# Side-chain swaps in a minibinder against a bacterial oxidized purine nucleoside triphosphate hydrolase

The binder covered a surface of this hydrolase where strands, neighbouring loops and both greasy and charged side chains met. In this account, structures and effects on binding alike were inferred by computation and never observed experimentally.

Target sequence: MNTKTLSLLFLRQGDQILLAMKKRGFGEGRWNGVGGKVEDSETIEQAMVRETQEEIGVTPTSYEKVADIRFDEYFKGEPTIMNVHVFVANKWEGEPTESEEMNPQWFNTTDLPYETMWSDDSYWLPSVLEGKKVSADFKLDENDVITSHTISGVEGF

Starting 65-residue binder: QLSEKFRRRDAAYEILREQGYALRRWVIVQLDSSGEPTDEEIEEVFRELGMSDEEVARNMAEVEQ

In silico complex, binder last:
Amino acid sequence: MNTKTLSLLFLRQGDQILLAMKKRGFGEGRWNGVGGKVEDSETIEQAMVRETQEEIGVTPTSYEKVADIRFDEYFKGEPTIMNVHVFVANKWEGEPTESEEMNPQWFNTTDLPYETMWSDDSYWLPSVLEGKKVSADFKLDENDVITSHTISGVEGF
Amino acid sequence: QLSEKFRRRDAAYEILREQGYALRRWVIVQLDSSGEPTDEEIEEVFRELGMSDEEVARNMAEVEQ
């Protein structure tokens, strides 16, 4: 069984949320939060901070965990499990800056480009933006299609 | 155009695209997590996608060029 742990961060200021466009590679053209794989040598929070610095030049200074999202992605009957730890930051140092890989832009939280985001985001992100914390589980087929899901509100992490 | 910073990652992506493999979310996670992926990380992707040992060896030689 192949298991990966990831961080994901959204900067938020009032009714605005920062997304970043992936500029190259097989994820290009998608808007997402910033983040990536948690390496063995670091904690989840360390990975979140490092990825945010690398991708948009910002150091989060006030943030909280808002979601746990598990994906079981199947290929030829074998699952890869991805566990995503999601944070929202409301204070940071620096200004979001375009990097070689990512182009950040602010969006209104009621007008998000879900059609160009990962398919699961529209299931859970609205609840998070309303101030809820969620735990979610998605099963994905070989074409990144959601075949089943569960979402639960949680008190905290 | 391949970035010098991510040359091996981008070469692996080109191989997968040229050979008609559908790219999956975990493939992107494995290859785009931070910096250049290791040979082990690239080989793992090729094996998990069902490539034979011979195919993996051939594709890794191309990545290294």

At the outset, the binder's second helix lay against the target's Phe71, Met82, Trp118 and Leu140, near its acidic Glu73, Asp120 and Asp144. The first helix reached the target's Phe26 and Glu101, and the third its Asn2 and Lys37. Each round compared a variant with the incumbent, the best design up to that point. Swapped residues always belong to the binder.

## Round 1

Arg9 to Met, Arg24 to Trp and Arg25 to His together gave a large predicted loss. Arg9, in the first helix, had paired with target Glu101, and Arg24, in the following loop, had lain against target Glu73, Phe75 and Glu142. Arg25, in the second helix, had formed salt bridges with target Asp120 and Asp144. The variant could not be placed reliably, and no swap could be blamed individually.

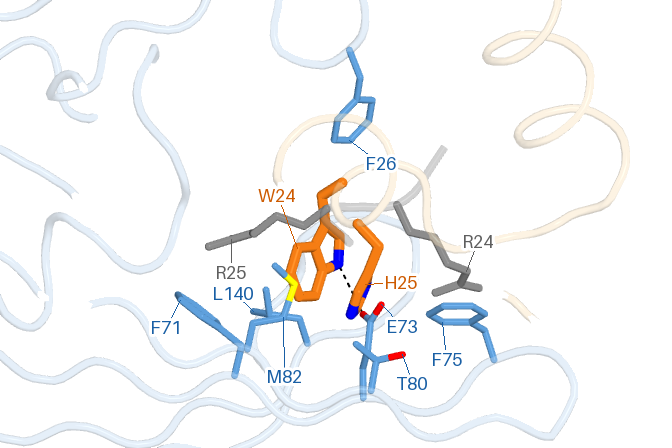
Arg25 to His and Arg24 to Trp near target Phe71, Glu73, Phe75 and Met82, with old side chains gray, new ones orange and target residues blue. Throughout, dashed lines are the polar contacts of just the one model drawn; some don't hold up in repeat predictions, and the text doesn't count them.

## Round 2

Arg25 to Gly, with Leu49 to Phe in the third helix, was expected to reduce affinity greatly. Leu49 had only grazed target Phe75 and Lys76, whereas Arg25 had also rested on target Phe71, Met82, Trp118 and Leu140. No dependable complex emerged. Removing that long side chain seemed the likelier cause, though the swaps were not separated.

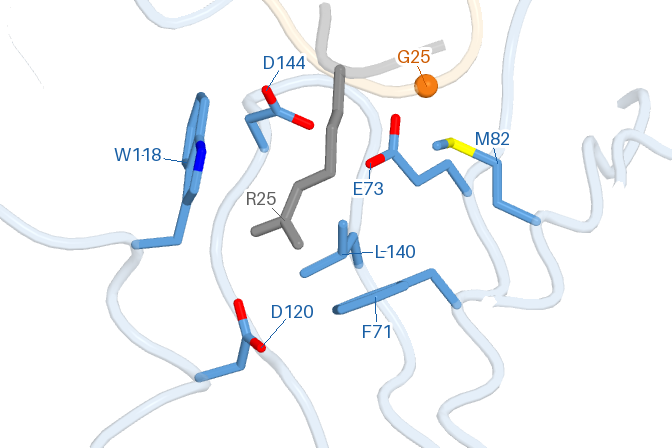
Arg25 to Gly near target Met82, Trp118, Asp120 and Asp144.

## Round 3

Arg24 to Ala made a poorer predicted binder, with an uncertain position on the target. A lone methyl group was probably too small to replace this loop residue's packing against target Glu73, Phe75 and Glu142.

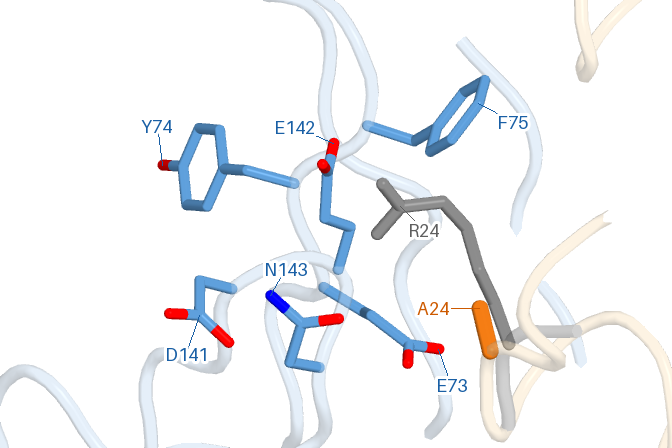
Arg24 to Ala near target Glu73, Phe75 and Glu142.

## Round 4

Combining Arg9 to Ser, Arg25 to Thr and Glu41 to Ile brought a large predicted loss. All three original residues had formed salt bridges, including one from Glu41 in the third helix to target Lys37. Their neutral replacements could form none, a plausible explanation, although the model was too uncertain to show new contacts.

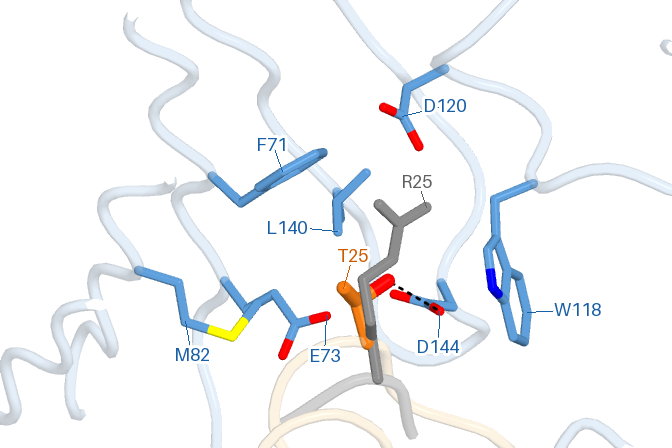
Arg25 to Thr near target Phe71, Trp118, Asp120 and Asp144.

## Round 5

Ile28 to Val, in the second helix, left predicted affinity essentially unchanged. The smaller branched side chain still packed against target Phe26 and Trp118, so the extra carbon appeared dispensable. Binder Arg9, Leu31 and Asp32 also met target Phe26, without evident benefit. The starting design remained the incumbent.

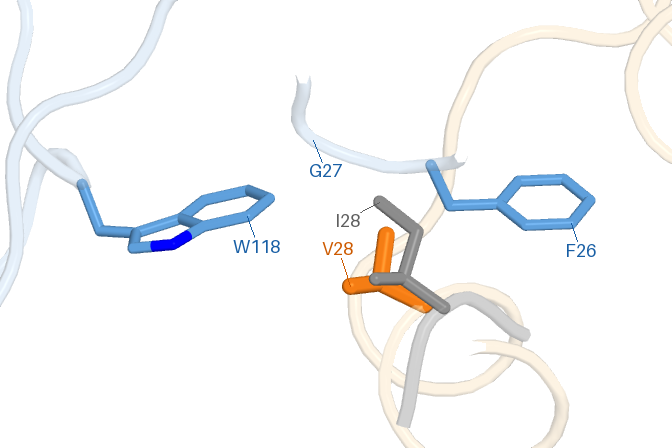
Ile28 to Val beside target Phe26 and Trp118.

## Round 6

Leu23 to Val, in the loop before the second helix, produced no appreciable predicted change and was not retained. Either aliphatic side chain could rest on the ring of target Phe26. Binder Arg25 lost contact with target Phe71 at no apparent cost.

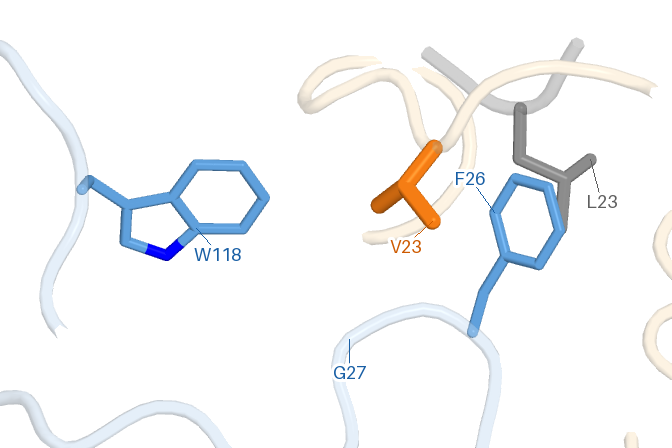
Leu23 to Val near target Phe26, Gly27 and Trp118.

## Round 7

With Phe6 to Ile, Arg9 to Ala and Gln30 to Lys, the variant was a far poorer predicted binder. Phe6 and Arg9 had engaged target Glu101 from the first helix, and Gln30, in the second, had hydrogen-bonded to target Lys4. The swaps may have loosened the former contact while setting two lysines against each other, but no reliable arrangement was found to check this.

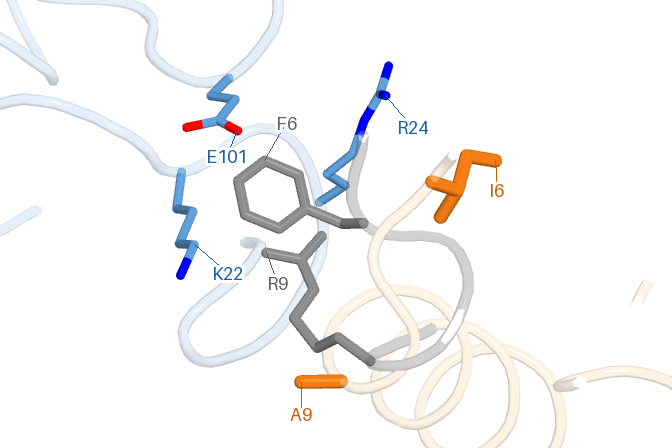
Arg9 to Ala and Phe6 to Ile near target Lys22, Arg24 and Glu101.

## Round 8

Arg25 to Asn alone caused a large predicted loss, and the binder no longer settled convincingly on the target. This isolated the importance of position 25. Arginine offers a long hydrocarbon stem for packing and a positive tip for the target's Asp120 and Asp144, and short, neutral asparagine presumably could replace neither.

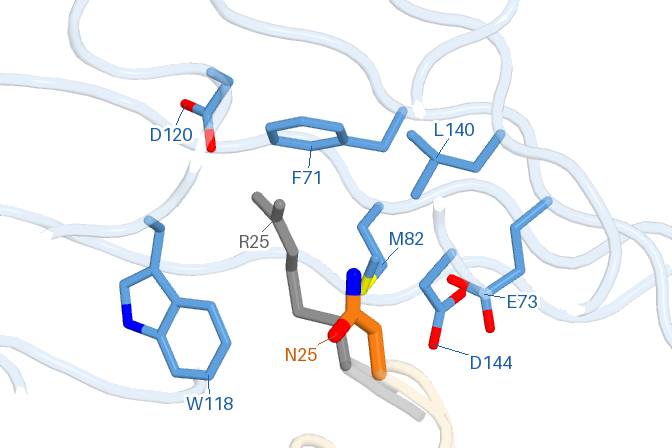
Arg25 to Asn near target Trp118, Asp120, Leu140 and Asp144.

## Round 9

Leu23 to Val together with Glu48 to Val was expected to enhance affinity, and both swaps entered the incumbent. Val23 kept its contact with target Phe26. In the third helix, Glu48 had only skimmed target Asn2 and Phe75, whereas Val48 packed on Phe75 and made backbone hydrogen bonds with target Gly77 and Glu78. Binder Trp26 also gained contacts with target Asn2, Lys4 and Phe75.

Because Val23 alone had been neutral, Val48 was the likelier source of the gain. An uncharged, greasy side chain may have let the helix approach this target loop more closely.

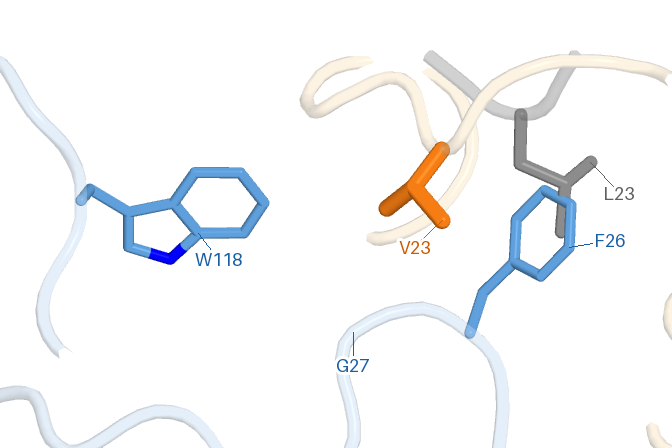
Leu23 to Val beside target Phe26, Gly27 and Trp118.

## Round 10

Leu16 to Pro and Tyr21 to Glu yielded a much poorer predicted binder. Leu16, in the first helix, had packed on target Phe26, which Tyr21 in the next loop had only brushed. Proline may have disrupted the helix, or glutamate may have been a poor substitute for an aromatic ring. With no trustworthy complex, the cause stayed unresolved.

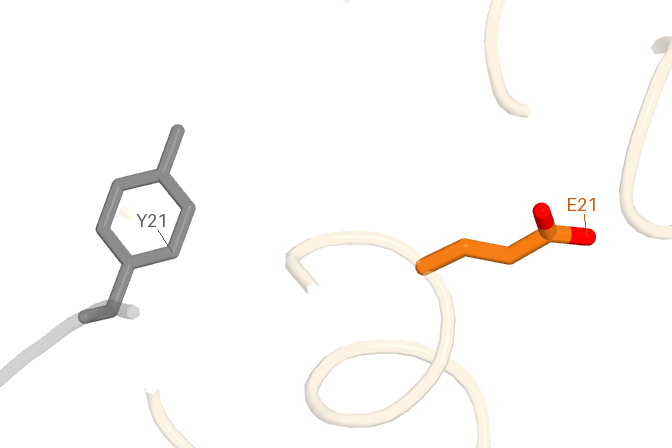
Tyr21 to Glu, with the variant laid onto the earlier design's pose and no target residue close enough to be drawn.

## Round 11

Phe6 to Tyr, Ala22 to Pro and Arg24 to Ile gave a predicted gain, and all three were carried forward. Tyr6 still lay against target Glu101. In the binder's loop, Ala22 had made only glancing contacts, while Pro22 packed on target Phe75 and Glu142. Ile24 remained against target Glu73 and Glu142 but gave up arginine's salt bridge to Glu73, its hydrogen bonds to the target backbone and its contact with Phe75.

Set beside the alanine result, this suggested that position 24 needed bulk more than charge. Proline may also have stiffened the loop, but none of these swaps was tested alone.

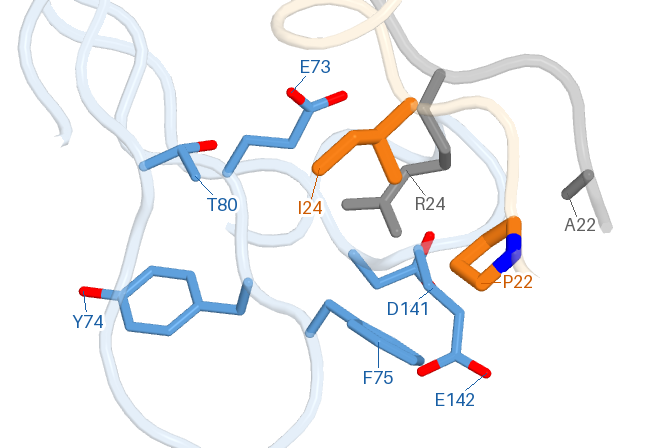
Arg24 to Ile and Ala22 to Pro near target Glu73, Phe75 and Glu142.

## Round 12

Arg25 to Asn with Leu49 to Asn was expected to reduce affinity sharply. Asn49 still touched target Phe75. Asn25 hydrogen-bonded to target Glu73 and Asp144, but lost both salt bridges, the hydrogen bond to target Ser119 and the packing on target Trp118 and Leu140. In agreement with round 8, neutral hydrogen bonds apparently could not replace arginine's reach and charge.

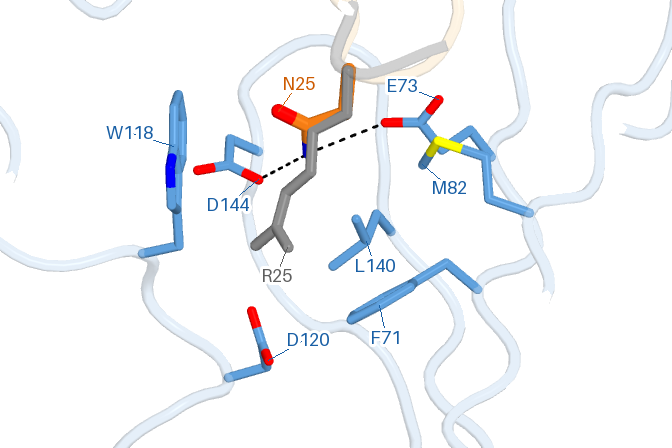
Arg25 to Asn near target Glu73, Trp118, Asp120 and Asp144.

## Round 13

A predicted loss followed from Pro22 to Ile, Val23 to Met and Ile28 to Met. Ile22 made only faint contact with target Phe75 and Glu142, where proline had packed. Met23 stayed on target Phe26, while Met28 kept target Trp118 but traded Phe26 for Lys22. Looser loop packing or the greater flexibility of methionine could each have contributed.

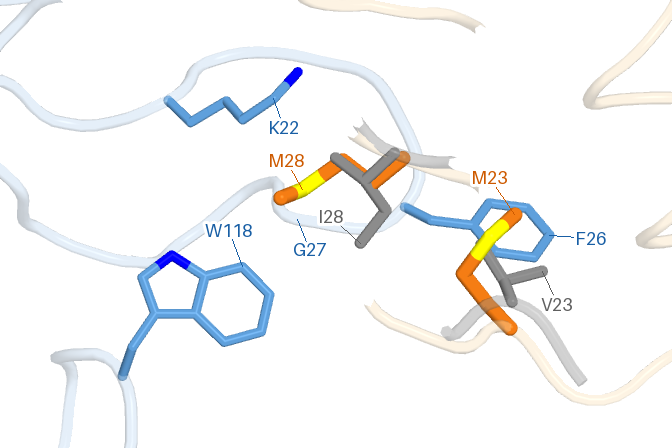
Ile28 to Met and Val23 to Met near target Lys22, Phe26 and Trp118.

## Round 14

Arg25 to Ile, Glu41 to Leu and Glu44 to Phe produced a large predicted loss. The two third-helix glutamates had paired with target Lys37 and Lys4, and Arg25 with target Asp120 and Asp144. The variant had no credible placement. Hydrophobic side chains probably left these target charges without partners, although the swaps' separate costs were unknown.

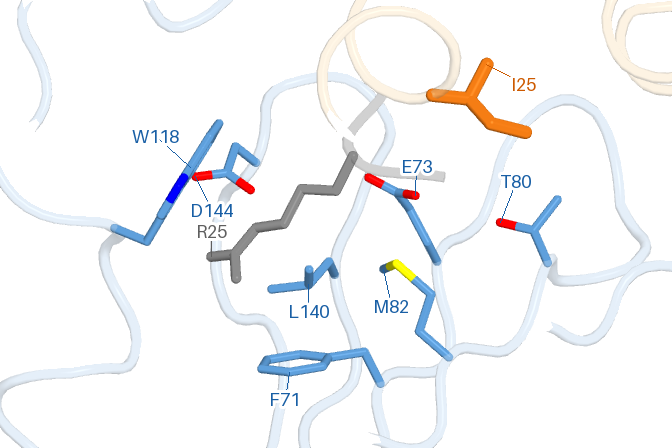
Arg25 to Ile near target Met82, Trp118 and Asp144, with the variant laid onto the earlier design's pose.

## Round 15

Trp26 to Phe, in the second helix, made a better predicted binder and became the incumbent. Phenylalanine kept the packing on target Asn2, Lys4, Thr80 and Met82 and the backbone hydrogen bond to target Glu73. Tryptophan's hydrogen bond to the backbone of target Asn2 disappeared, as did that from binder Gln30 to target Lys4.

The smaller ring may have seated the helix better: binder Arg25 regained target Phe71, Val29 reached target Met82, and Arg47 formed a backbone hydrogen bond with target Glu78.

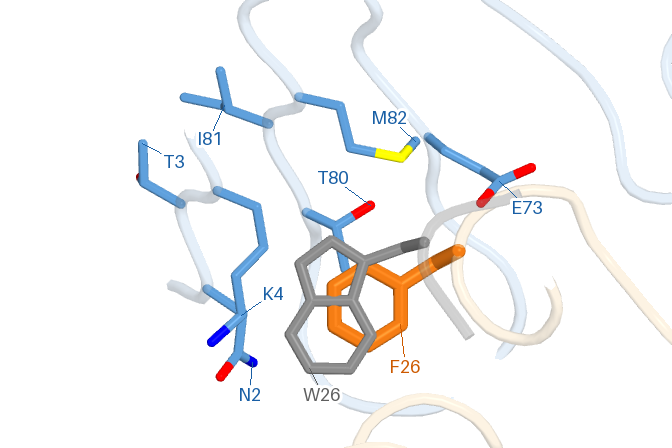
Trp26 to Phe near target Asn2, Lys4, Thr80 and Met82.

## Round 16

Lys5 to Arg, Glu18 to Ser and Glu36 to Gln left predicted affinity about level, and the incumbent stood. In the first helix, arginine preserved lysine's salt bridge to target Glu100. Position 18 in that helix and position 36 in a loop had no lasting target contact before or after.

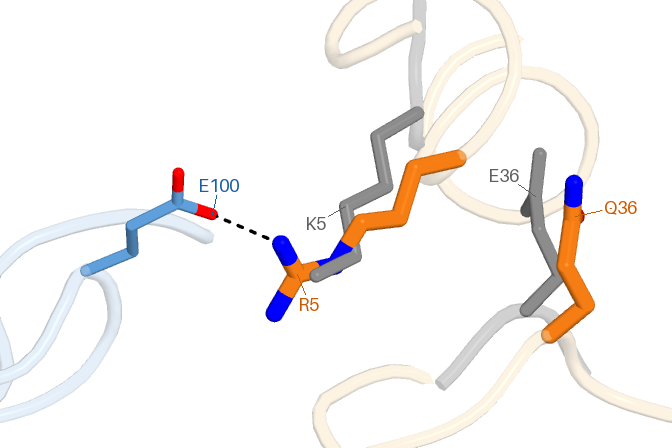
Lys5 to Arg and Glu36 to Gln, shown with target Glu100.

## Round 17

Tyr21 to Ala with Asp32 to Glu was expected to reduce affinity. Ala21 lost tyrosine's light touch on target Phe75. Asp32, in the loop after the second helix, had hydrogen-bonded through its backbone to target Lys22 and had bonded to the backbone of target Phe26 and Gly27. Glu32 formed a salt bridge with Lys22 but kept only the Phe26 hydrogen bond.

Binder Ser34 also lost its hydrogen bond to target Glu54, and Arg47 its salt bridge to target Glu78. The shorter acid may have fitted better, though loss of the tyrosine could also have mattered.

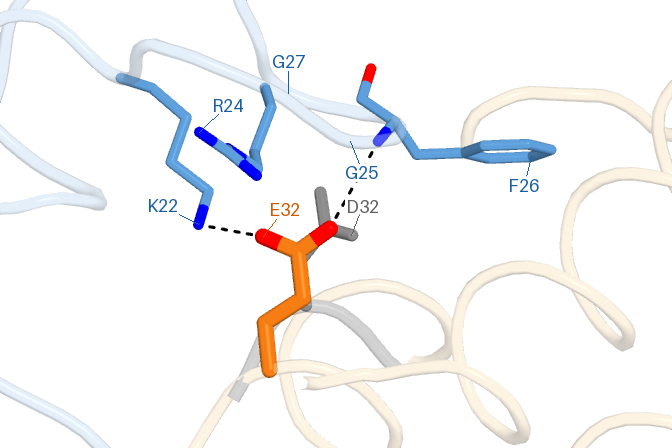
Asp32 to Glu near target Lys22, Gly25, Phe26 and Gly27.

## Round 18

Glu36 to Gln alone had no clear effect on predicted affinity and was not adopted. Neither side chain held a steady contact with the target, so charge at this loop position appeared unimportant.

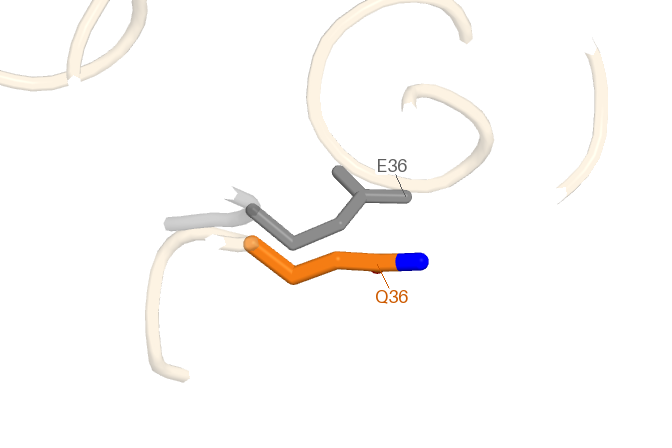
Glu36 to Gln, with no target residue close enough to be drawn.

## The final design

The best design was that of round 15, a far better predicted binder than the start, with a confidently modelled interface. It carried Phe6 to Tyr, Ala22 to Pro, Leu23 to Val, Arg24 to Ile, Trp26 to Phe and Glu48 to Val.

Final sequence: QLSEKYRRRDAAYEILREQGYPVIRFVIVQLDSSGEPTDEEIEEVFRVLGMSDEEVARNMAEVEQ

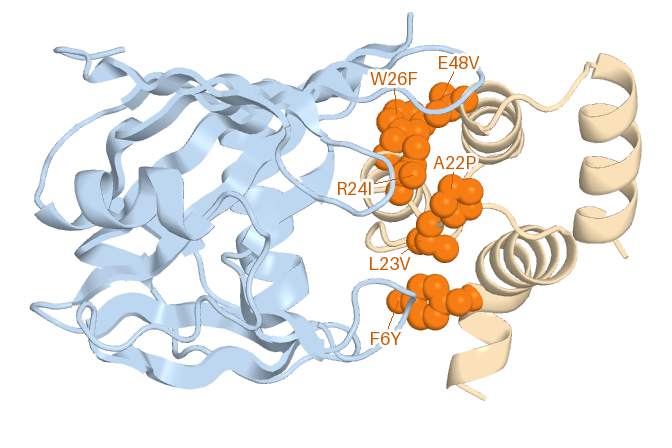
The whole final complex, with the target pale blue, the binder pale orange and side chains that differ from the start as orange spheres.

## What this target wants from a binder

The predictions most strongly favored arginine at binder position 25, packed against target Phe71, Met82, Trp118 and Leu140 and paired with target Asp120 and Asp144. Next door, they favored phenylalanine over tryptophan. They also favored compact hydrophobic residues around this anchor: Pro22 and Ile24 by target Glu142, leucine or valine at 23 on target Phe26, isoleucine or valine at 28 on target Trp118, and Val48 against the target loop bearing Gly77 and Glu78.

Less directly, they supported keeping Asp32 against the target's Gly25 to Gly27 backbone, Glu41 and Glu44 opposite target lysines, and a positive residue at 5 for target Glu100. They argued against replacing Arg25, since every variant that did so showed a large predicted loss, and against shrinking position 24 to alanine. On evidence from combined swaps only, they also disfavored proline at 16, methionines at 23 and 28, and lengthening Asp32.